# Tuning a nanobody against a Bacillaceae peptidoglycan hydrolase-like protein

The target is a peptidoglycan hydrolase-like protein with a peptidoglycan-binding domain, from Bacillaceae.

Target sequence: MILRHGDRGKNVEQLQEDLLTLGENLPNYGADGHFGDETEAAVRSFQSRHNLHVDGVVGPETFGQIERLLAADEELYRVQVGAFSTRENAETIEEQLKNDGYDTYIVKG

Starting nanobody, numbered sequentially along the chain: EVQLVESGGGLVQAGGSLRLSCAASGSVDGYGSARWYRQAPGKQRELVASIRFSGKKEYVDSVKGRFTISRDNAENTLYLQMNSLKPEDTAVYYCWDASVLYDSDDYWGQGTQVTVSS

Predicted complex (target, then binder):
């Protein structure tokens, strides 16, 4: 799917809602389902901010970045509770936290 | 040409359940959301639930805990499981799907009637 200046419909409305959610501006028309000058400017701004090819055209790469950012915005505040040189020490703390009702991960790296 | 086909409505007693389906005939992209709207007699169409391609779900407050939206991306089919139905849920239900490739039209399907008797 490719969306560009002149396009209209539900796909454009969705794009505009997502751009607004991700901090772009549509000050005159908002998410009206019409890909006009202000939507193109918001797309170019989004592409520039995220190091995409800046062409004002929304293709798979731009859509992919939008979805990735919206998935990352799933309301997780992560707290790293420690870093350990052995997995056994990390697992000891993880077990204590799980026994206290927390959902935990161990990340190697 | 893209068509949205809603089905699964019917007459049910309060407290009952129905499962709505929406089949879209267009191509699916990995972007956007699918939604259920409803329109009661004499009222404007209102959003009920939405689901993104990623699986993130949102509901209007009046249906939270009673309705569950889901989507089979492989089958291009949107579902709405409606439990604990109330007379206030009586409406024509419409699907809306931004992840289906439309030409620039702004059309709605026929909808599916849900009638909840007291």
């Amino acid at each position: 799917m490719i969306l560009r200046h002149g396009d209209r419909g539900k796909n454009v409305e969705q794009l505009q809602e997502d751009l607004l959610t991700l901090g772009e501006n549509l000050p005159n028309y908002g998410a009206d389902g019409h890909f006009g000058d202000e939507t193109e400017a918001a797309v170019r701004s989004f592409q520039s901010r995220h190091n995409l090819h800046v062409d004002g055209v929304v293709g798979p790469e731009t859509f992919g970045q939008i979805e990735r950012l919206l998935a990352a915005d799933e309301e997780l505040y992560r707290v790293q509770v420690g870093a350990f040189s052995t997995r056994e020490n990390a697992e000891t703390i993880e077990e204590q936290l799980k026994n206290d009702g927390y959902d935990t991960y161990i990340v190697k790296g | 040409e893209v068509q949205l086909v809603e089905s699964g409505g019917g007459l049910v007693q309060a407290g009952g359940s129905l499962r709505l389906s929406c089949a879209a005939s267009g191509s699916v992209d990995g972007y956007g959301s699918a939604r259920w709207y409803r329109q009661a007699p004499g009222k404007q169409r209102e959003l009920v639930a939405s689901i993104r391609f990623s699986g993130k779900k949102e509901y209007v407050d009046s249906v939270k805990g009673r309705f569950t939206i889901s989507r089979d991306n492989a089958e291009n089919t949107l579902y709405l499981q409606m439990n604990s139905l109330k007379p206030e849920d009586t409406a024509v239900y419409y699907c809306w799907d931004a992840s289906v490739l439309y030409d620039s039209d702004d059309y709605w399907g026929q909808g599916t009637q849900v009638t909840v008797s007291s």

Every structure and effect on binding described here comes from computation, not experiment.

## 1. Positions 56 and 107

Would you expect mutating the binder's lysine 56 to phenylalanine and tyrosine 107 to arginine to loosen its hold? No, the predicted hold tightens, and this candidate becomes the baseline.

In CDR2, Lys56 only grazes the target's Glu74, whereas Phe56 packs against it, plausibly through its broad ring. In CDR3, position 107 keeps its backbone hydrogen bond to target Lys10. The binder's Trp96 and Ala98 gain packing on target Glu13 and Lys10, respectively. Neither mutation can be credited alone.

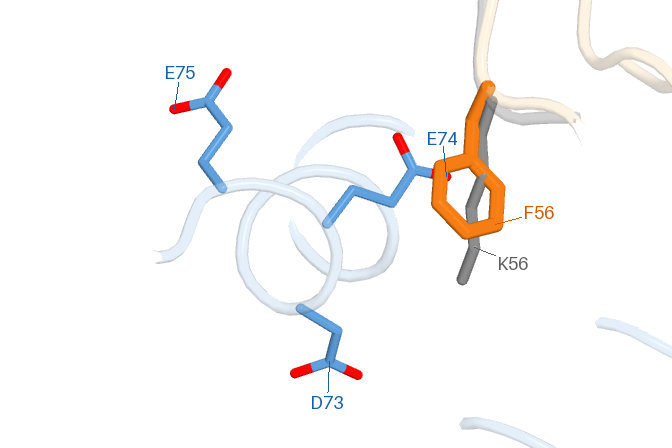
Lysine 56 to phenylalanine near target Asp73, Glu74 and Glu75, with the old side chain gray, the new one orange and target residues blue. Throughout, dashed lines are the polar contacts of just the one model drawn; the text goes by what most predictions agree on, which may be fewer bonds.

## 2. Positions 99 and 101

What consequence do serine 99 to threonine and leucine 101 to lysine, both in CDR3, have for binding? Predicted binding becomes stronger, and both join the baseline.

Ser99 brushes target Asn11, while Thr99 has no lasting contact. Lys101 packs on target Met1 as leucine does. The binder's Tyr31 loses its packing on Met1, but its Tyr102 gains a backbone hydrogen bond to Asn11, so the benefit may be indirect.

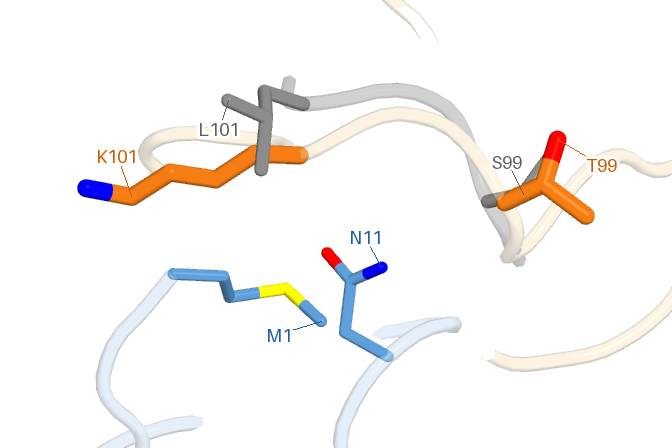
Leucine 101 to lysine and serine 99 to threonine, with target Met1 and Asn11.

## 3. Positions 31 and 106

Can you predict how tyrosine 31 to arginine and aspartate 106 to glutamate affect target engagement? Engagement is probably far weaker, so the baseline stays.

No reliable complex is modelled, leaving only the old contacts as clues. Tyr31, in CDR1, packs against target Gln14, Leu15, Phe63, Ile66 and Glu67 and hydrogen-bonds to Asp18. A charged arginine likely suits this partly hydrophobic site poorly. The binder's Asp106 hardly reaches target Lys10 here, making it the lesser suspect.

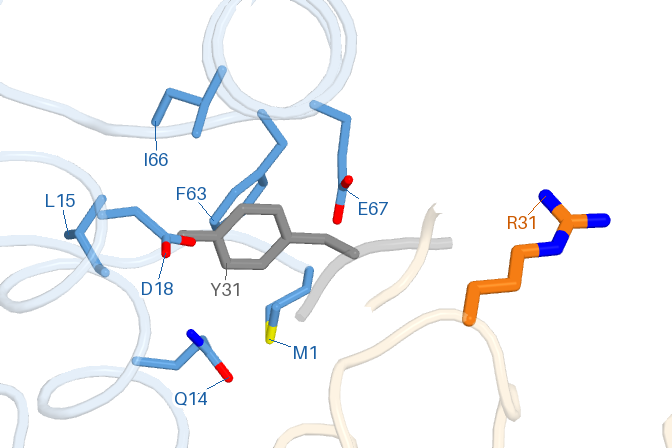
Tyrosine 31 to arginine, overlaid on the baseline pose, with target Leu15, Asp18, Phe63 and Ile66.

## 4. Positions 52 and 97

Is a candidate with arginine 52 to asparagine and aspartate 97 to glutamate going to bind worse? Yes, it is predicted to bind far worse, and is dropped.

Its placement is uncertain. In the baseline, CDR2's Arg52 forms salt bridges with target Asp18 and Glu67, which a short, neutral asparagine cannot replace. The binder's Asp97 only skims target Lys10, though it could matter for loop shape.

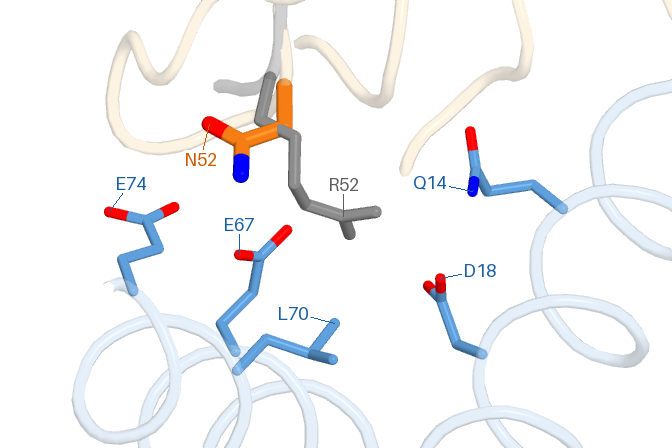
Arginine 52 to asparagine, overlaid on the baseline pose, with target Asp18 and Glu67.

## 5. Positions 52 and 98

Would you expect arginine 52 to lysine and alanine 98 to isoleucine to loosen the hold? Yes, the predicted hold loosens greatly, and neither is kept.

No dependable pose emerges. Lysine retains the charge but lacks arginine's forked tip, which may be needed to span target Asp18 and Glu67. The binder's Ala98 lies against target Lys10 and Gln14, its backbone bonded to Asn11, so isoleucine could also crowd the interface.

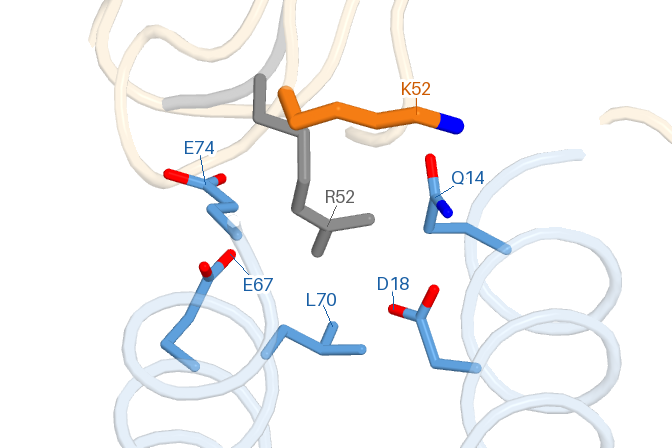
Arginine 52 to lysine, overlaid on the baseline pose, with target Asp18 and Glu67.

## 6. Positions 29 and 107

What do aspartate 29 to glutamate and arginine 107 to glycine do to binding? Computed binding strengthens, and this candidate is the new baseline.

In CDR1, Glu29 packs on target Met1 and hydrogen-bonds to its backbone, just as aspartate does. Arg107 by now scarcely meets target Lys10, whereas Gly107 bonds to it through the backbone. Glycine's flexibility may help CDR3 settle, although the two mutations are not tested separately.

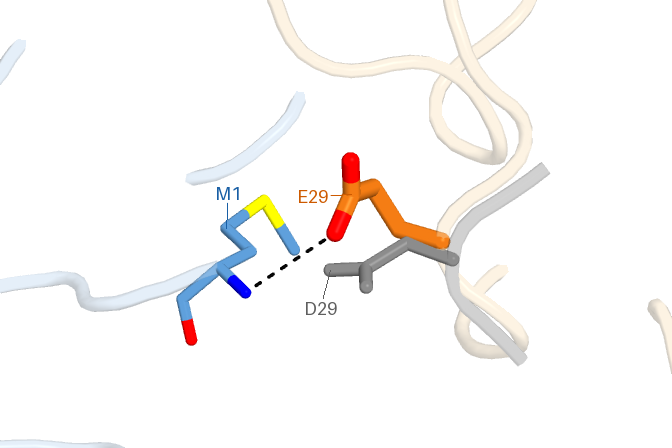
Aspartate 29 to glutamate, with target Met1.

## 7. Positions 96 and 104

What would you predict for engagement after tryptophan 96 to glutamine and serine 104 to aspartate? It is probably much weaker, and the baseline stands.

Trp96 spreads across target Lys10, Glu13 and Gln14, while the smaller Gln96 packs only on Lys10. The binder's Ala98 and Asp106 also lose their packing on that lysine. Position 104 makes no stable contact either way, so the missing ring is the likelier cause.

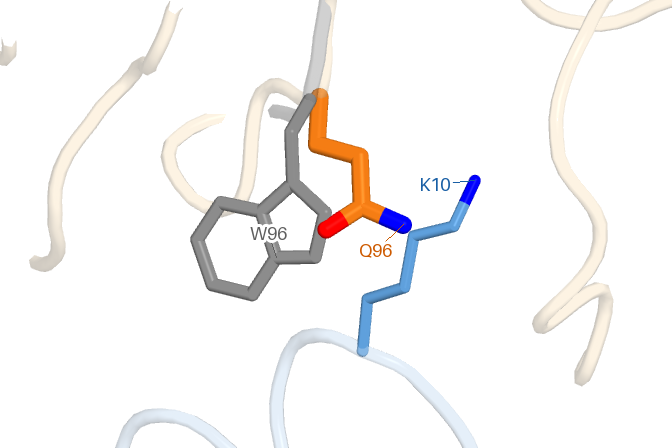
Tryptophan 96 to glutamine, with the old binder overlaid on the new pose, beside target Lys10.

## 8. Positions 98 and 106

Will alanine 98 to valine and aspartate 106 to tryptophan make the nanobody bind worse? Yes, far worse in the prediction, so both are discarded.

Val98 keeps alanine's contacts and adds packing on target Asn11. In this baseline, however, Asp106 packs on target Gly9 and Lys10, holding the latter by a salt bridge and a hydrogen bond to its backbone. Trp106 does none of this.

The binder's Asp105 picks up a salt bridge to Lys10, but its Trp96, Val100 and Lys101 lose contacts with target Glu13, Asn11 and Met1, respectively. Either mutation could be unsettling the loop.

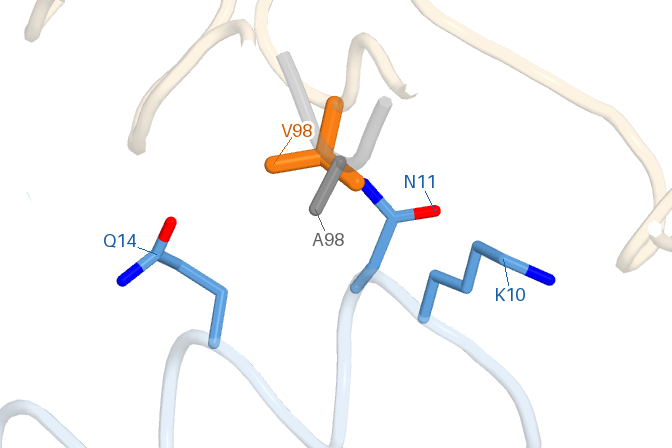
Alanine 98 to valine, with target Lys10, Asn11 and Gln14.

## 9. Positions 31 and 101

Should tyrosine 31 to leucine and lysine 101 to serine loosen the hold? Yes, the modelled hold is far looser, and the baseline is unchanged.

The candidate has no convincing placement. Leucine is hydrophobic, but it lacks tyrosine's flat ring and the hydroxyl that can reach target Asp18. Serine may also be too short to replace Lys101 against target Met1.

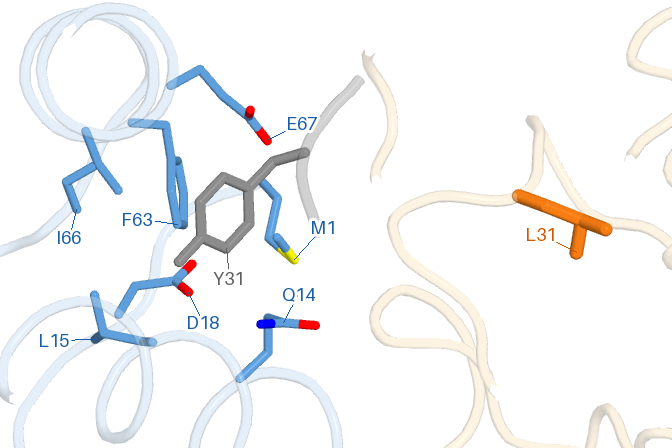
Tyrosine 31 to leucine, overlaid on the baseline pose, with target Leu15, Asp18, Phe63 and Ile66.

## 10. Positions 31 and 32

How does binding respond to tyrosine 31 to histidine and glycine 32 to threonine? It is predicted to weaken sharply, so neither carries forward.

The pose is unresolved. Histidine offers a ring, but a smaller, more polar one that may fill the tyrosine's site poorly. The binder's Gly32 hydrogen-bonds through its backbone to target Glu67, an approach that a branched side chain could obstruct.

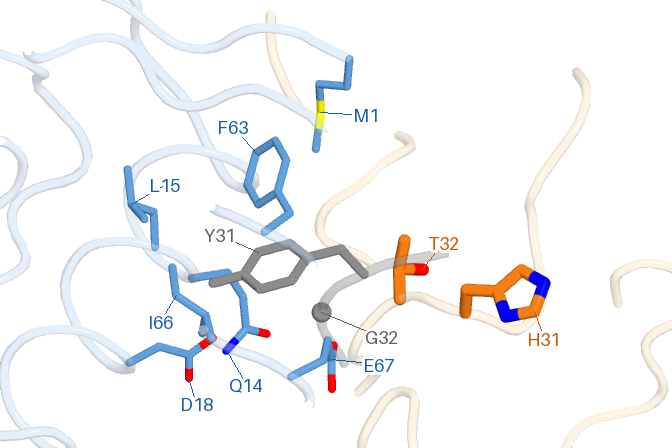
Tyrosine 31 to histidine and glycine 32 to threonine, overlaid on the baseline pose, with target Asp18, Phe63 and Glu67.

## 11. Positions 52 and 54

What is your forecast for engagement with arginine 52 to lysine and serine 54 to asparagine? It is probably far weaker, and the baseline remains.

No trustworthy complex forms. Ser54's hydrogen bond to target Glu74 is at stake alongside Arg52's salt bridges. Lysine at 52 again accompanies a steep drop, suggesting that charge alone is insufficient.

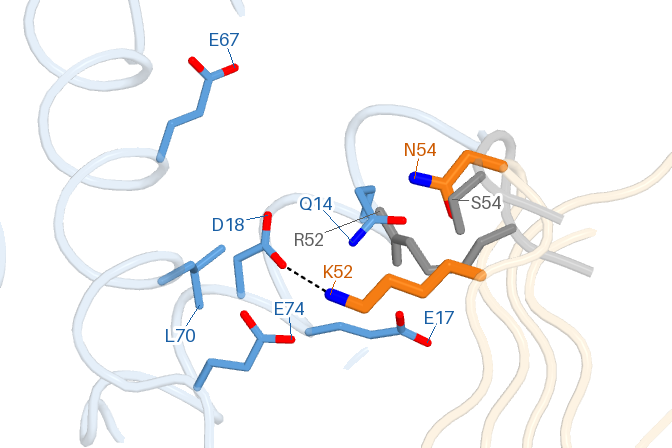
Arginine 52 to lysine and serine 54 to asparagine, with target Asp18, Glu67 and Glu74.

## 12. Positions 31 and 106

Is the candidate with tyrosine 31 to phenylalanine and aspartate 106 to tryptophan going to bind worse? Yes, computed binding is much worse, and it is set aside.

Its pose cannot be trusted. Phenylalanine keeps the ring but lacks the hydroxyl for target Asp18. Because Trp106 also removes the charge paired with target Lys10, this candidate cannot establish that hydroxyl's worth.

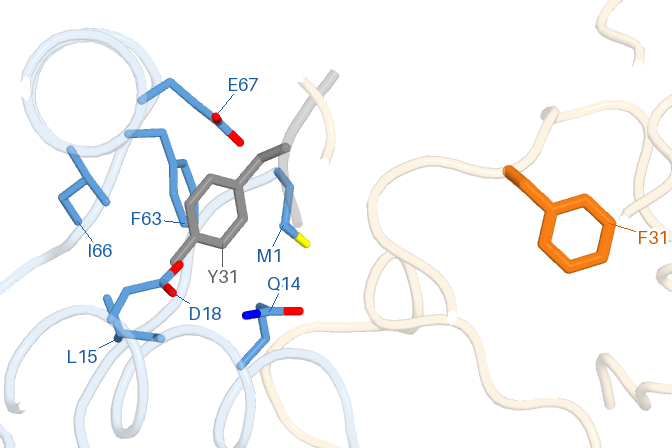
Tyrosine 31 to phenylalanine, overlaid on the baseline pose, with target Leu15, Asp18, Phe63 and Ile66.

## 13. Positions 32 and 33

Do you expect glycine 32 to tyrosine and serine 33 to lysine to loosen the hold? Yes, the predicted hold slackens greatly, and both are rejected.

The model finds no firm placement. In the baseline, Gly32 bonds to target Glu67, and Ser33 bonds to target Gln14 through both backbone and side chain. Large residues probably cannot fit this closely apposed stretch of CDR1.

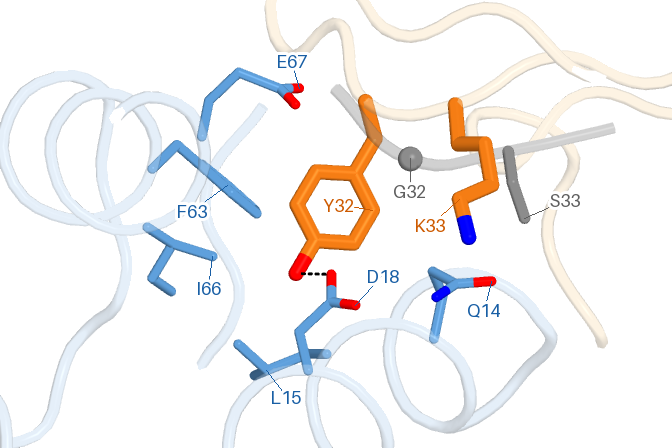
Glycine 32 to tyrosine and serine 33 to lysine, with target Gln14, Asp18 and Glu67.

## 14. Positions 97 and 102

What follows for binding from aspartate 97 to phenylalanine and tyrosine 102 to histidine? Predicted binding falls steeply, leaving the baseline in place.

The arrangement is uncertain. Tyr102 packs on target Lys10 and bonds through its backbone to Asn11, and histidine may cover the lysine less well. Asp97's marginal contact explains little, although phenylalanine there might distort CDR3.

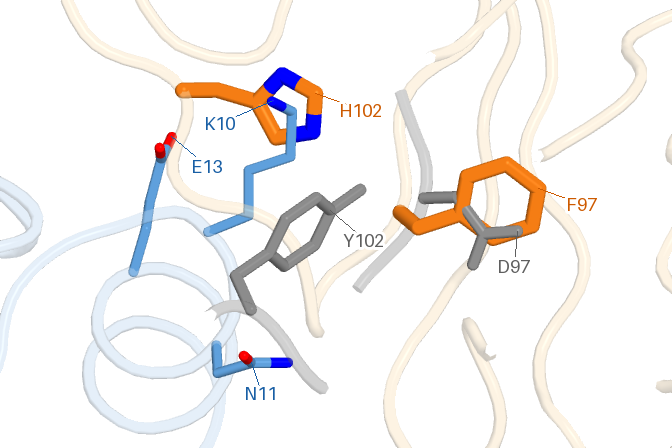
Tyrosine 102 to histidine and aspartate 97 to phenylalanine, overlaid on the baseline pose, with target Lys10, Asn11 and Glu13.

## 15. Positions 32 and 106

Can you predict engagement after glycine 32 to asparagine and aspartate 106 to glycine? It is probably much weaker, and neither mutation is retained.

There is no credible pose to inspect. Asparagine adds bulk where the binder's backbone meets target Glu67, while Gly106 has no charge to pair with target Lys10. Either could account for the drop.

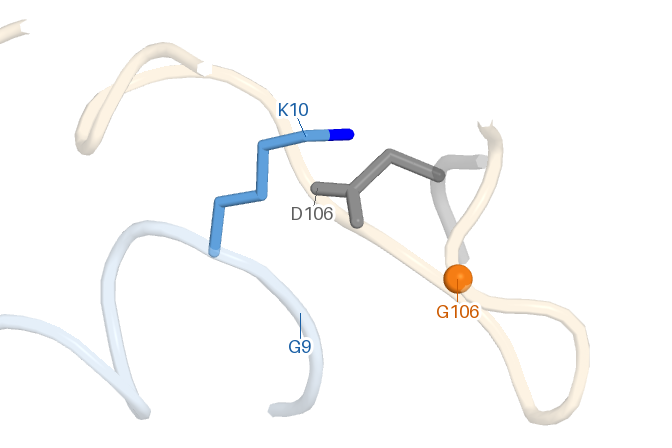
Aspartate 106 to glycine, overlaid on the baseline pose, with target Gly9 and Lys10.

## 16. Positions 35 and 56

Will a candidate with arginine 35 to leucine and phenylalanine 56 to tyrosine bind worse? Yes, it is expected to bind far worse, so the baseline holds.

Its placement is doubtful. Leucine cannot reproduce Arg35's salt bridge to target Glu17. Tyrosine preserves the ring that rests on target Glu74, making the lost charge the more plausible cause.

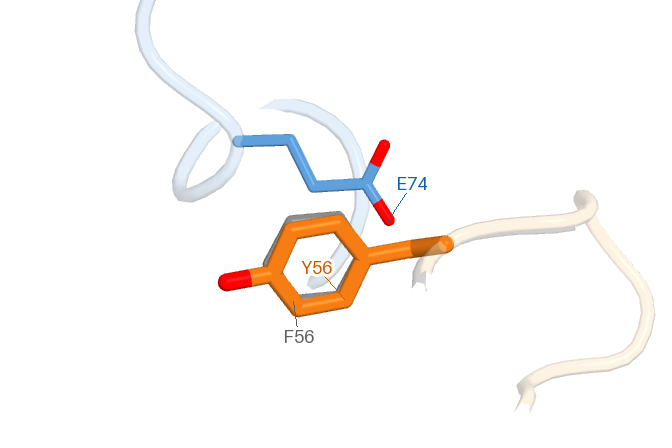
Phenylalanine 56 to tyrosine, overlaid on the baseline pose, with target Glu74.

## 17. Positions 33 and 52

Would serine 33 to glutamate and arginine 52 to lysine loosen the hold? Yes, the computed hold is far looser, and both are left behind.

No clear pose results. Glutamate replaces the small partner of target Gln14 and brings negative charge toward an already acidic surface. Lysine may again span target Asp18 and Glu67 poorly, though it is never tested alone.

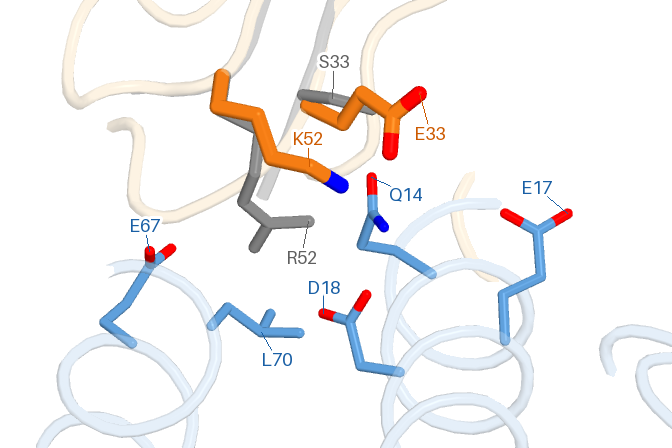
Arginine 52 to lysine and serine 33 to glutamate, overlaid on the baseline pose, with target Gln14, Glu17, Asp18 and Glu67.

## 18. Positions 102 and 105

What consequence do tyrosine 102 to isoleucine and aspartate 105 to glycine have? Predicted binding becomes weaker, and the baseline stays.

Ile102 only brushes target Asn11, giving up tyrosine's backbone bond there and its packing on Lys10. Gly105 gains backbone hydrogen bonds to Lys10, where Asp105 has no persistent contact, and the binder's Arg35 gains a bond to target Gln14. These apparently do not offset the losses, which include Lys101's packing on target Met1 and Asp106's packing and hydrogen bond with Lys10.

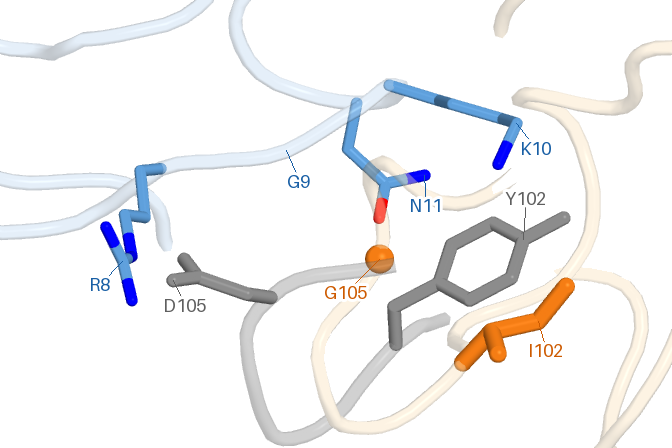
Tyrosine 102 to isoleucine and aspartate 105 to glycine, with target Arg8, Gly9, Lys10 and Asn11.

## What this target wants

Candidate 6 is the best overall, with a confidently modelled interface and far stronger predicted binding than the start. It carries Glu29, Phe56, Thr99, Lys101 and Gly107.

Its sequence: EVQLVESGGGLVQAGGSLRLSCAASGSVEGYGSARWYRQAPGKQRELVASIRFSGFKEYVDSVKGRFTISRDNAENTLYLQMNSLKPEDTAVYYCWDATVKYDSDDGWGQGTQVTVSS

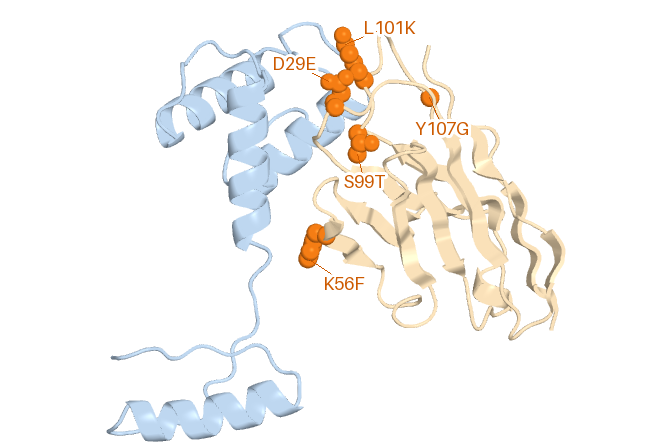
The final complex, with the target pale blue, the binder pale orange and side chains that differ from the start as orange spheres.

Since every mutation comes paired, preferences at single positions are inferences. The predictions favor tyrosine at binder position 31, packed among target Leu15, Phe63 and Ile66 and bonded to Asp18, followed by small Gly32 and Ser33. They favor arginines at 35 and 52 for the target's acidic Glu17, Asp18 and Glu67, with Ser54 and Phe56 meeting Glu74.

Around target Lys10 and Asn11, they favor aromatic Trp96 and Tyr102, compact Ala98, acidic Asp106 and flexible Gly107. The gains come with mutations outside the core contacts. The predictions argue against replacing Tyr31 or Arg52, even conservatively, adding bulk at 32, 33 or 98, and stripping the rings or negative charge that surround target Lys10.